# Editing an antibody Fv against a TonB C-terminal domain-containing protein

The binder covers a surface made mostly of β-strands and their adjoining loops, where valines and methionines lie among charged and polar side chains. This surface belongs to a TonB C-terminal domain-containing protein from Bacteroidota, and the binder is an antibody Fv. Every structure and outcome here is a computed estimate, plausible perhaps, but never measured.

Target sequence: MNPDLPVVMVVARDGSRSMFAAAEHSYLREEISKGIPFPDFARICHLEGVVNVRISTDCDGQVTVSDSTGSHPGLLGYVTDCLNSMVLRAEDSKSRDYKLMLKFTMY

Starting design: VH: EVKLLESGGGLVQPGGSQKLSCAASGFTFSDYSMSWVRQAPGKGLEWIGEILRSGDRKNYTPSLKDKFIISRDNAKNTLYLQMSKVRSEDTALYYCAREENFSPAYWGQGTTLTVSS VL: DIVMTQAAFSNPVTLGTSASISCRSSKSLLEYGGLAPLYWYLQKPGQSPQLLIYQLTFRFSGVPDRFSSSGSGTDFTLRISRVEAEDVGVYYCAQDYYDPMTFGGGTKLEIK

This is the structural model for those sequences.
């Protein structure tokens, strides 16, 4: 467990969810976690929590946040900004929808 | 206080159509995603679908996607479920719910739809 | 669709003692770091369902800390310490990892 990164859980919500393999979820967890390191302001202020996000990826892998909720506005804004700047591997040149749960825990 | 009141149930003939409503109060309706869940007599709960806060995105249980349309009117604080081609297995208590953390959290009292055999 | 299996009845419990309610999914739910899309709901007699636990272990607003939830893979448990009369009702587990969201058949908690 890397204390500098959030724990990320990925849930697929599209009609092709039966096509998801464990490897795809592992890729998404790793790439999303690396792209959203535990921010310095949260470490300094001892901010912990969960951010829940709905994202979509377009045919080029560009990530867009369509909905988000969380316990702390600063973490919510930080996660949203990171995700909206993210480009992931584009599978089949098709858009995908995901739900993410990002847990920020101080060790 | 979150309040959700479903209405529009009643007796419907097979093959017919019905529109259920859910009146919301006690919170800013447009800030929340909403869902419909039903409970057939003596059965468990069945998730029907959801509509995101803007109304732009909807997700449905795949087997119900052809028959049910979820919509919302944020100006009237009202959630809707339009049902078509109803059959006897659609007889159930229909709940609306406000989502928290992407799951049904605050539920209404439900309205009963009865499809005559 | 993923089947969530629950026994229809719990063993009757004495007030003030602990109860456990089990839930089993037909497929593994957990890709872990302490989170899972597993939920517990309570439907008290004559009432609509209310959310108790979300995302495996988090208590919803207003839910007492005597309710806790744990599990992994396919097996999940809701534990109620110091059972009170107001805890009577039907407990449903639910999963939201595989579309569509599915609920268990419910387990009725009974007091001796």

Binder residues carry the prefix VH or VL, and all others belong to the target. Numbering runs sequentially along each chain. Each trial edits the working design, the best so far, and is compared with it.

1. What does VH L52F/VL P37K do to the starting design? The modelled interface deteriorates, and both edits are dropped. In CDR-H2, phenylalanine rests against R54 as leucine does. In CDR-L1, lysine trades proline's faint contacts with V11 and M101 for faint ones with M9 and N52. An unpaired charge near hydrophobic residues may be costly, but either edit could be responsible.

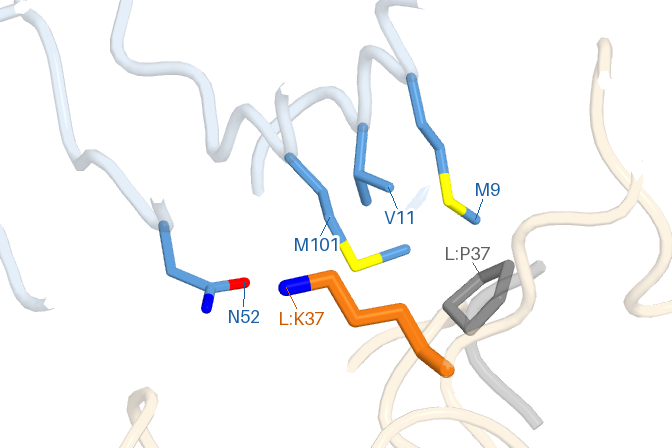
VL P37K, with the old side chain gray, the new one orange, and target residues M9, V11, N52 and M101 blue. Dashes in these pictures mark polar contacts in a single prediction; the text follows the consensus of the predictions, so the two can differ.

2. How does VH E100D/VL D96G fare? The pair is predicted to be helpful and enters the working design. VH D100 just reaches T69, whereas glutamate has no lasting contact. VL G96 gives up salt bridges to R13 and K99 for a backbone hydrogen bond to K99. Nearby, VH F102 exchanges contact with D67 for M101. Glycine may let the loops settle differently, though the contacts alone do not explain the gain.

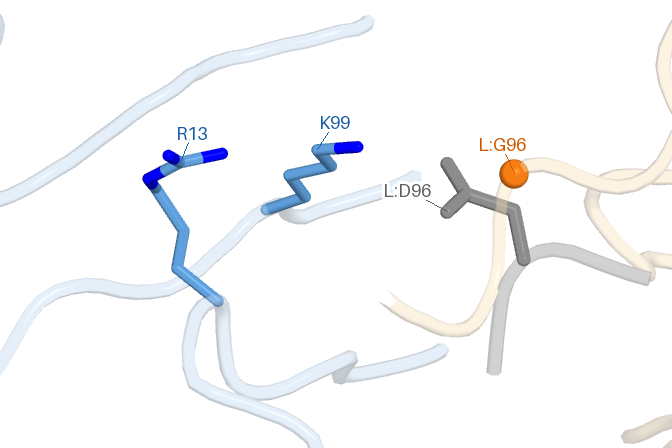
VL D96G beside target residues R13 and K99.

3. What follows from VH N101F in CDR-H3? The modelled interface improves, and the edit is kept. Asparagine hydrogen-bonds to N52 and, through its backbone, to T69. Phenylalanine bonds to both through its backbone while lying against N52, T69, G70 and S71. The small side chains there probably leave room for a flat ring to cover more surface.

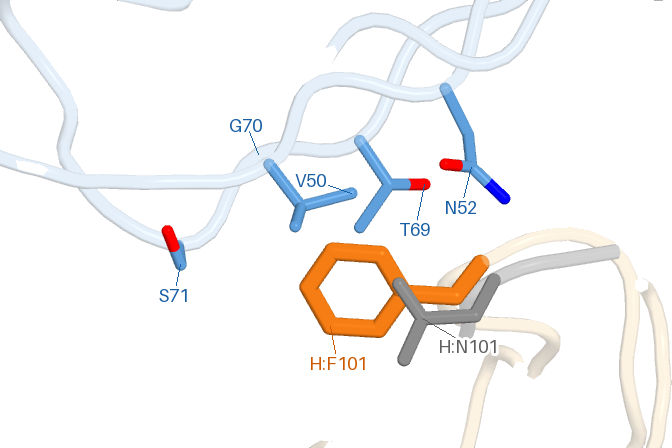
VH N101F with target residues V50, N52, T69, G70 and S71.

4. Where does VH F101I/VL Q55E lead? It is predicted to be very harmful and is discarded. The working design has the VH F101 ring on the G70 patch and VL Q55 against N52 and M101. The variant cannot be placed reliably on the target, so its contacts, and each edit's share of the loss, are unknown.

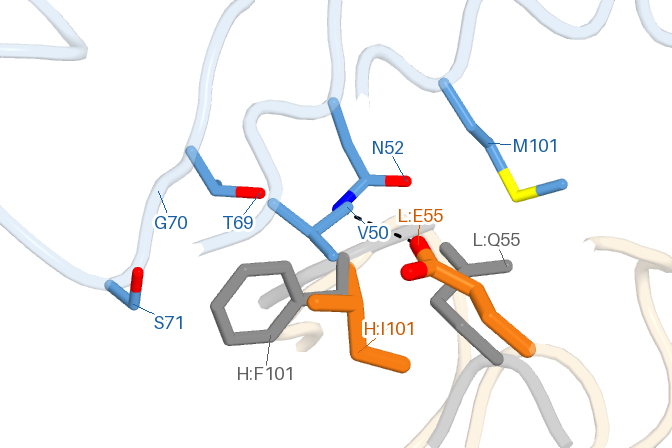
VH F101I/VL Q55E with target residues including N52, G70 and M101.

5. What happens with VH L52P? The modelled interface deteriorates, so leucine stays. Leucine leans on R54, while proline makes no consistent contact with the target. Losing that packing probably matters, and proline may also constrain the CDR-H2 backbone unfavorably.

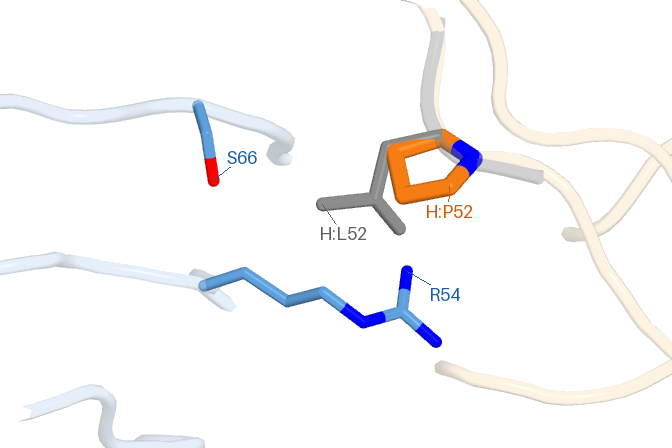
VH L52P near target residues R54 and S66.

6. How does VH F101M/VL E31D compare? It is predicted to be harmful and is set aside. Methionine keeps the backbone bond to T69 and the packing against G70 and S71, but loses the contacts with N52. VL position 31 only grazes M9 with either acid. A flexible chain may fill the ring's place poorly, although the pair does not isolate that effect.

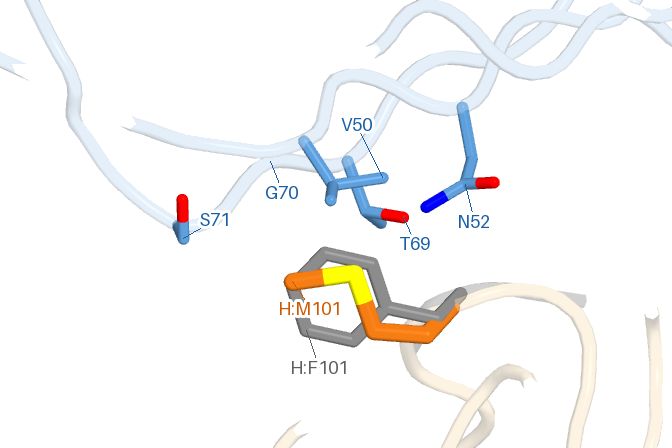
VH F101M among target residues V50, N52, T69, G70 and S71.

7. What comes of VL L30P/Y97G? The modelled interface improves, and both edits join the working design. Proline sits against M9, which leucine only brushes. In CDR-L3, glycine gives up tyrosine's contact with M9 and forms a backbone-to-backbone hydrogen bond with R13. The edits may be complementary, one covering M9 while the other lets the main chain approach the target.

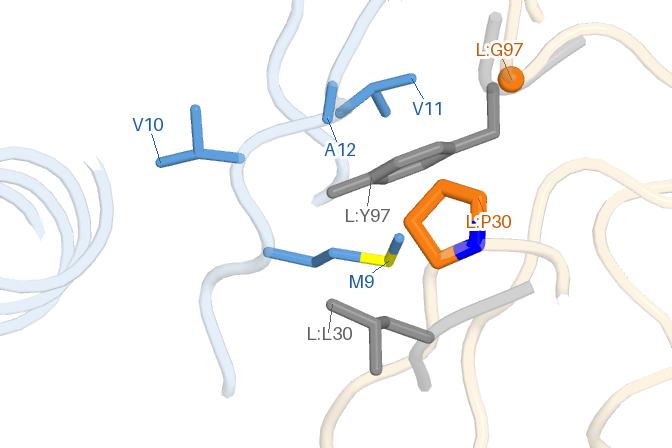
VL L30P/Y97G alongside target residues M9, V10, V11 and A12.

8. What is the effect of VH S33K in CDR-H1? The prediction is that it is very harmful, and serine stays. Serine hydrogen-bonds to D67. Lysine could in principle pair with that acid, but the variant has no reliable docked arrangement. Its length, or its positive charge near R54, may be the obstacle.

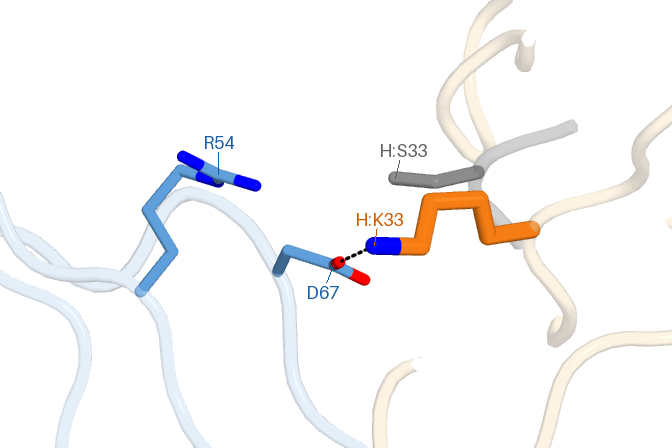
VH S33K with target residues R54 and D67.

9. How does the design respond to VH F102R? The modelled interface deteriorates sharply, and the edit is rejected. Phenylalanine nestles among N52, V53, R54, K99, L100 and M101, whereas the arginine variant's placement is uncertain. A site flanked by R54 and K99 plausibly accepts a neutral ring against their carbon chains while repelling another positive charge.

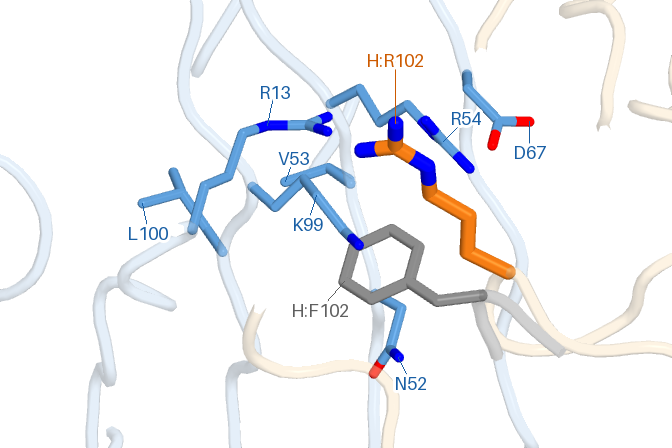
VH F102R laid onto the working design's pose, with target residues including N52, R54 and K99.

10. What does VL G33V bring? It is predicted to be harmless but no real gain, so glycine remains. Valine preserves the backbone hydrogen bond to K103 and adds packing against M1 and V7. Extra contact need not make a better design.

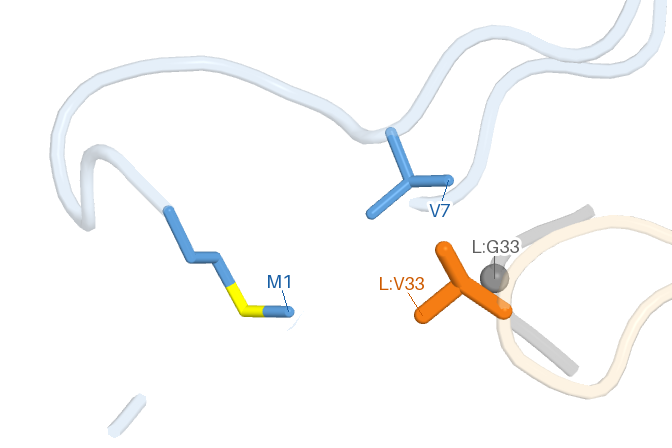
VL G33V beside target residues M1 and V7.

11. What about VL F58K/G97Y? This pair is predicted to be very harmful and is dropped. In CDR-L2, phenylalanine lies against V50 and K103, while lysine scarcely reaches V50 and may be repelled by K103. The restored tyrosine touches M9, V11 and A12, but the backbone bond to R13 is gone. Either loss could contribute.

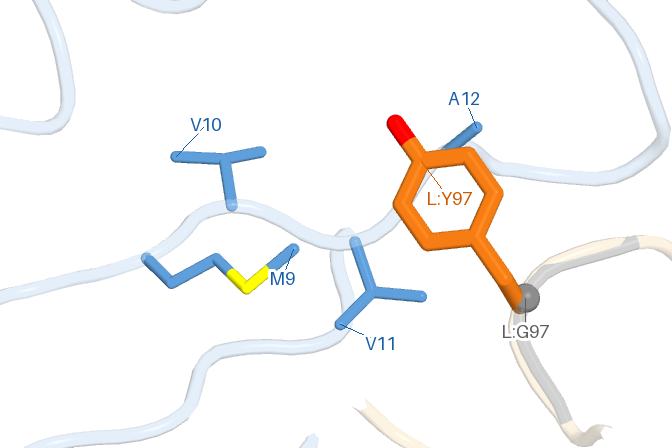
VL G97Y with target residues M9, V10, V11 and A12.

12. How does VL Y32N/Q55E turn out? The modelled interface deteriorates, leaving the working design unchanged. Asparagine keeps tyrosine's contacts with V7 and M9 and bonds to the V8 backbone, but no longer reaches R29. Glutamate preserves glutamine's contacts with N52 and M101. The missing ring or the added charge could account for the result.

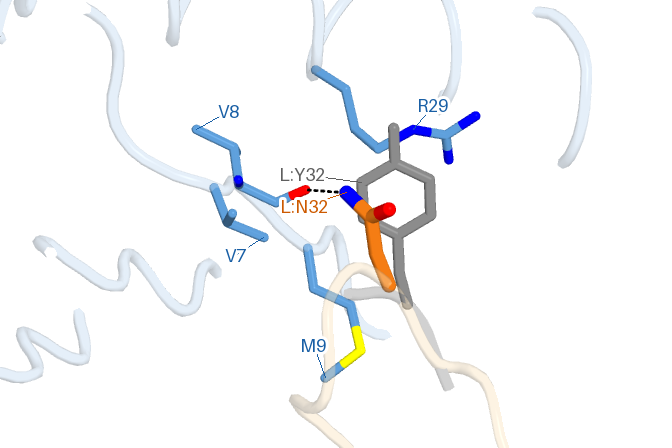
VL Y32N near target residues V7, V8, M9 and R29.

13. What results from VH F101V/VL G97E? The modelled interface deteriorates greatly, and neither edit is kept. Valine touches only N52, losing the ring's contacts with V50, G70 and S71 and the backbone bonds to N52 and T69. Glutamate bonds to the A12 backbone in place of glycine's link to R13. Both CDR3 loops thus lose main-chain bonds, which may explain the size of the drop.

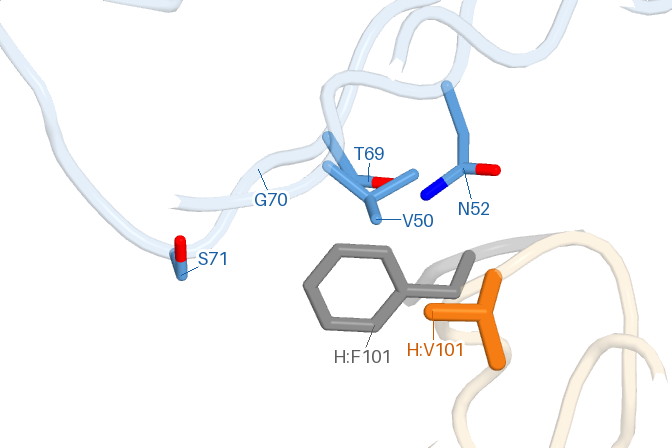
VH F101V with target residues V50, N52, T69, G70 and S71.

14. And VL F58N/G97N? It is predicted to be harmful and is not carried forward. VL N58 only skims V50, where phenylalanine covers V50 and K103. VL N97 bonds to the A12 backbone while the link to R13 disappears. As in trial 11, a ring and a backbone bond go together, so their effects cannot be separated.

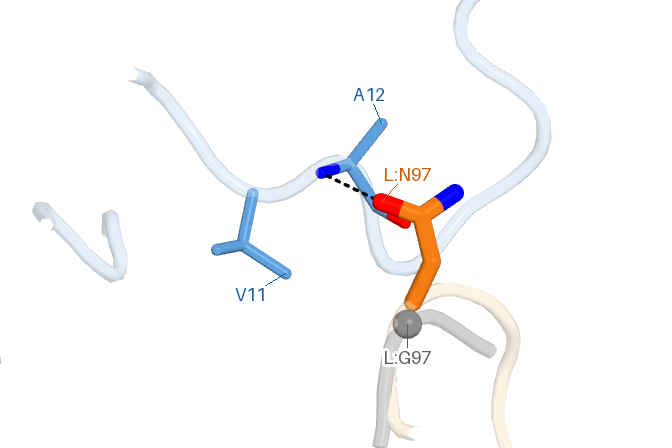
VL G97N beside target residues V11 and A12.

15. What does VL L35A/Y98V change? The modelled interface deteriorates, and the working design stands. Leucine spans M9, M101 and K103, while alanine hardly reaches the methionines. At VL position 98, valine meets R17 and M19 in place of tyrosine's contact with D14. Thinner hydrophobic packing at VL position 35 is a likely contributor.

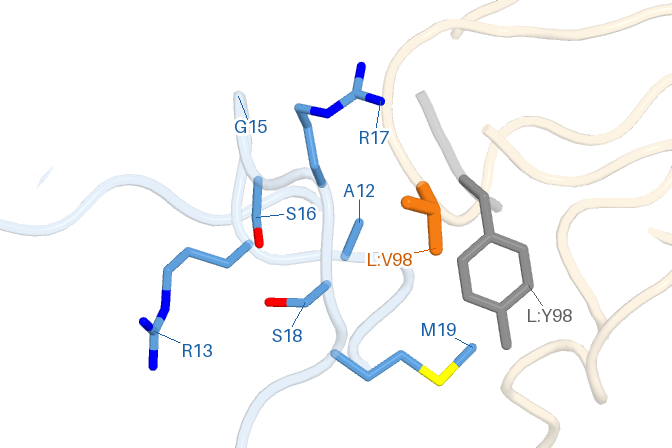
VL Y98V with target residues including R13, R17 and M19.

16. What happens with VL G34V? The edit is predicted to be harmful, so glycine stays. Both residues merely brush K103, but with valine the neighboring VL G33 loses its backbone bond to K103. Glycine probably permits a loop shape that a branched residue disfavors.

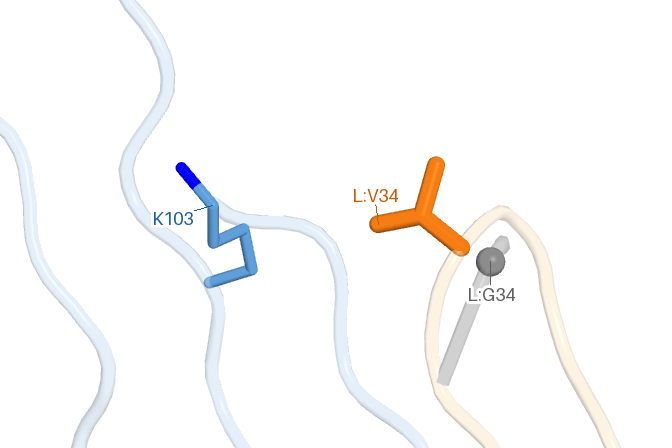
VL G34V next to target residue K103.

17. How does VL Y32L/G33T fare? The modelled interface deteriorates markedly, and the pair is discarded. Leucine retains V7 and M9 but loses R29, while threonine keeps the backbone bond to K103. Farther off, VH Y32 loses T69 and VH F101 loses V50. Since valine, shaped much like threonine, is tolerated at VL position 33, suspicion falls on the lost tyrosine, without proof.

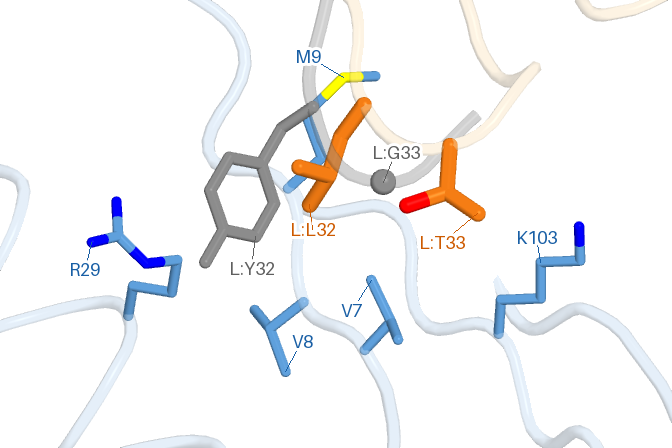
VL Y32L/G33T with target residues V7, V8, M9, R29 and K103.

The best design overall is the one reached in trial 7, carrying VH E100D/N101F and VL L30P/D96G/Y97G. Its modelled interface is greatly improved over the start and is predicted with confidence.

Final design: VH: EVKLLESGGGLVQPGGSQKLSCAASGFTFSDYSMSWVRQAPGKGLEWIGEILRSGDRKNYTPSLKDKFIISRDNAKNTLYLQMSKVRSEDTALYYCAREDFFSPAYWGQGTTLTVSS VL: DIVMTQAAFSNPVTLGTSASISCRSSKSLPEYGGLAPLYWYLQKPGQSPQLLIYQLTFRFSGVPDRFSSSGSGTDFTLRISRVEAEDVGVYYCAQGGYDPMTFGGGTKLEIK

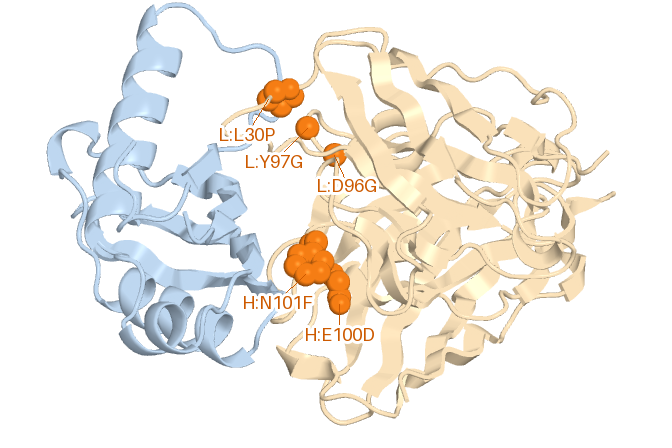
The whole final complex, with the target pale blue, the binder pale orange, and side chains that differ from the start as orange spheres.

Against this target, the predictions favor aromatic rings in CDR-H3: VH F101 over V50, N52, G70 and S71, and VH F102 among R54, K99 and M101. VH L52 supplies hydrophobic packing on R54, and the small polar VH S33 bonds to D67. Salt bridges from VH E50 and VH E99 to R54, and from VH R57 to D97, accompany these, though no trial tests them.

In VL, mostly on the evidence of paired edits, the predictions favor nonpolar cover for M9 and M101 from VL P30 and VL L35, rings at VL Y32 and VL F58, and a neutral VL Q55 beside N52. They also favor glycine at VL positions 34, 96 and 97, in loops whose backbones bond to K103 and R13. They disfavor long positive side chains at VH positions 33 and 102, proline at VH position 52, trimming the contacting rings, and trading backbone hydrogen bonds for extra side-chain contact.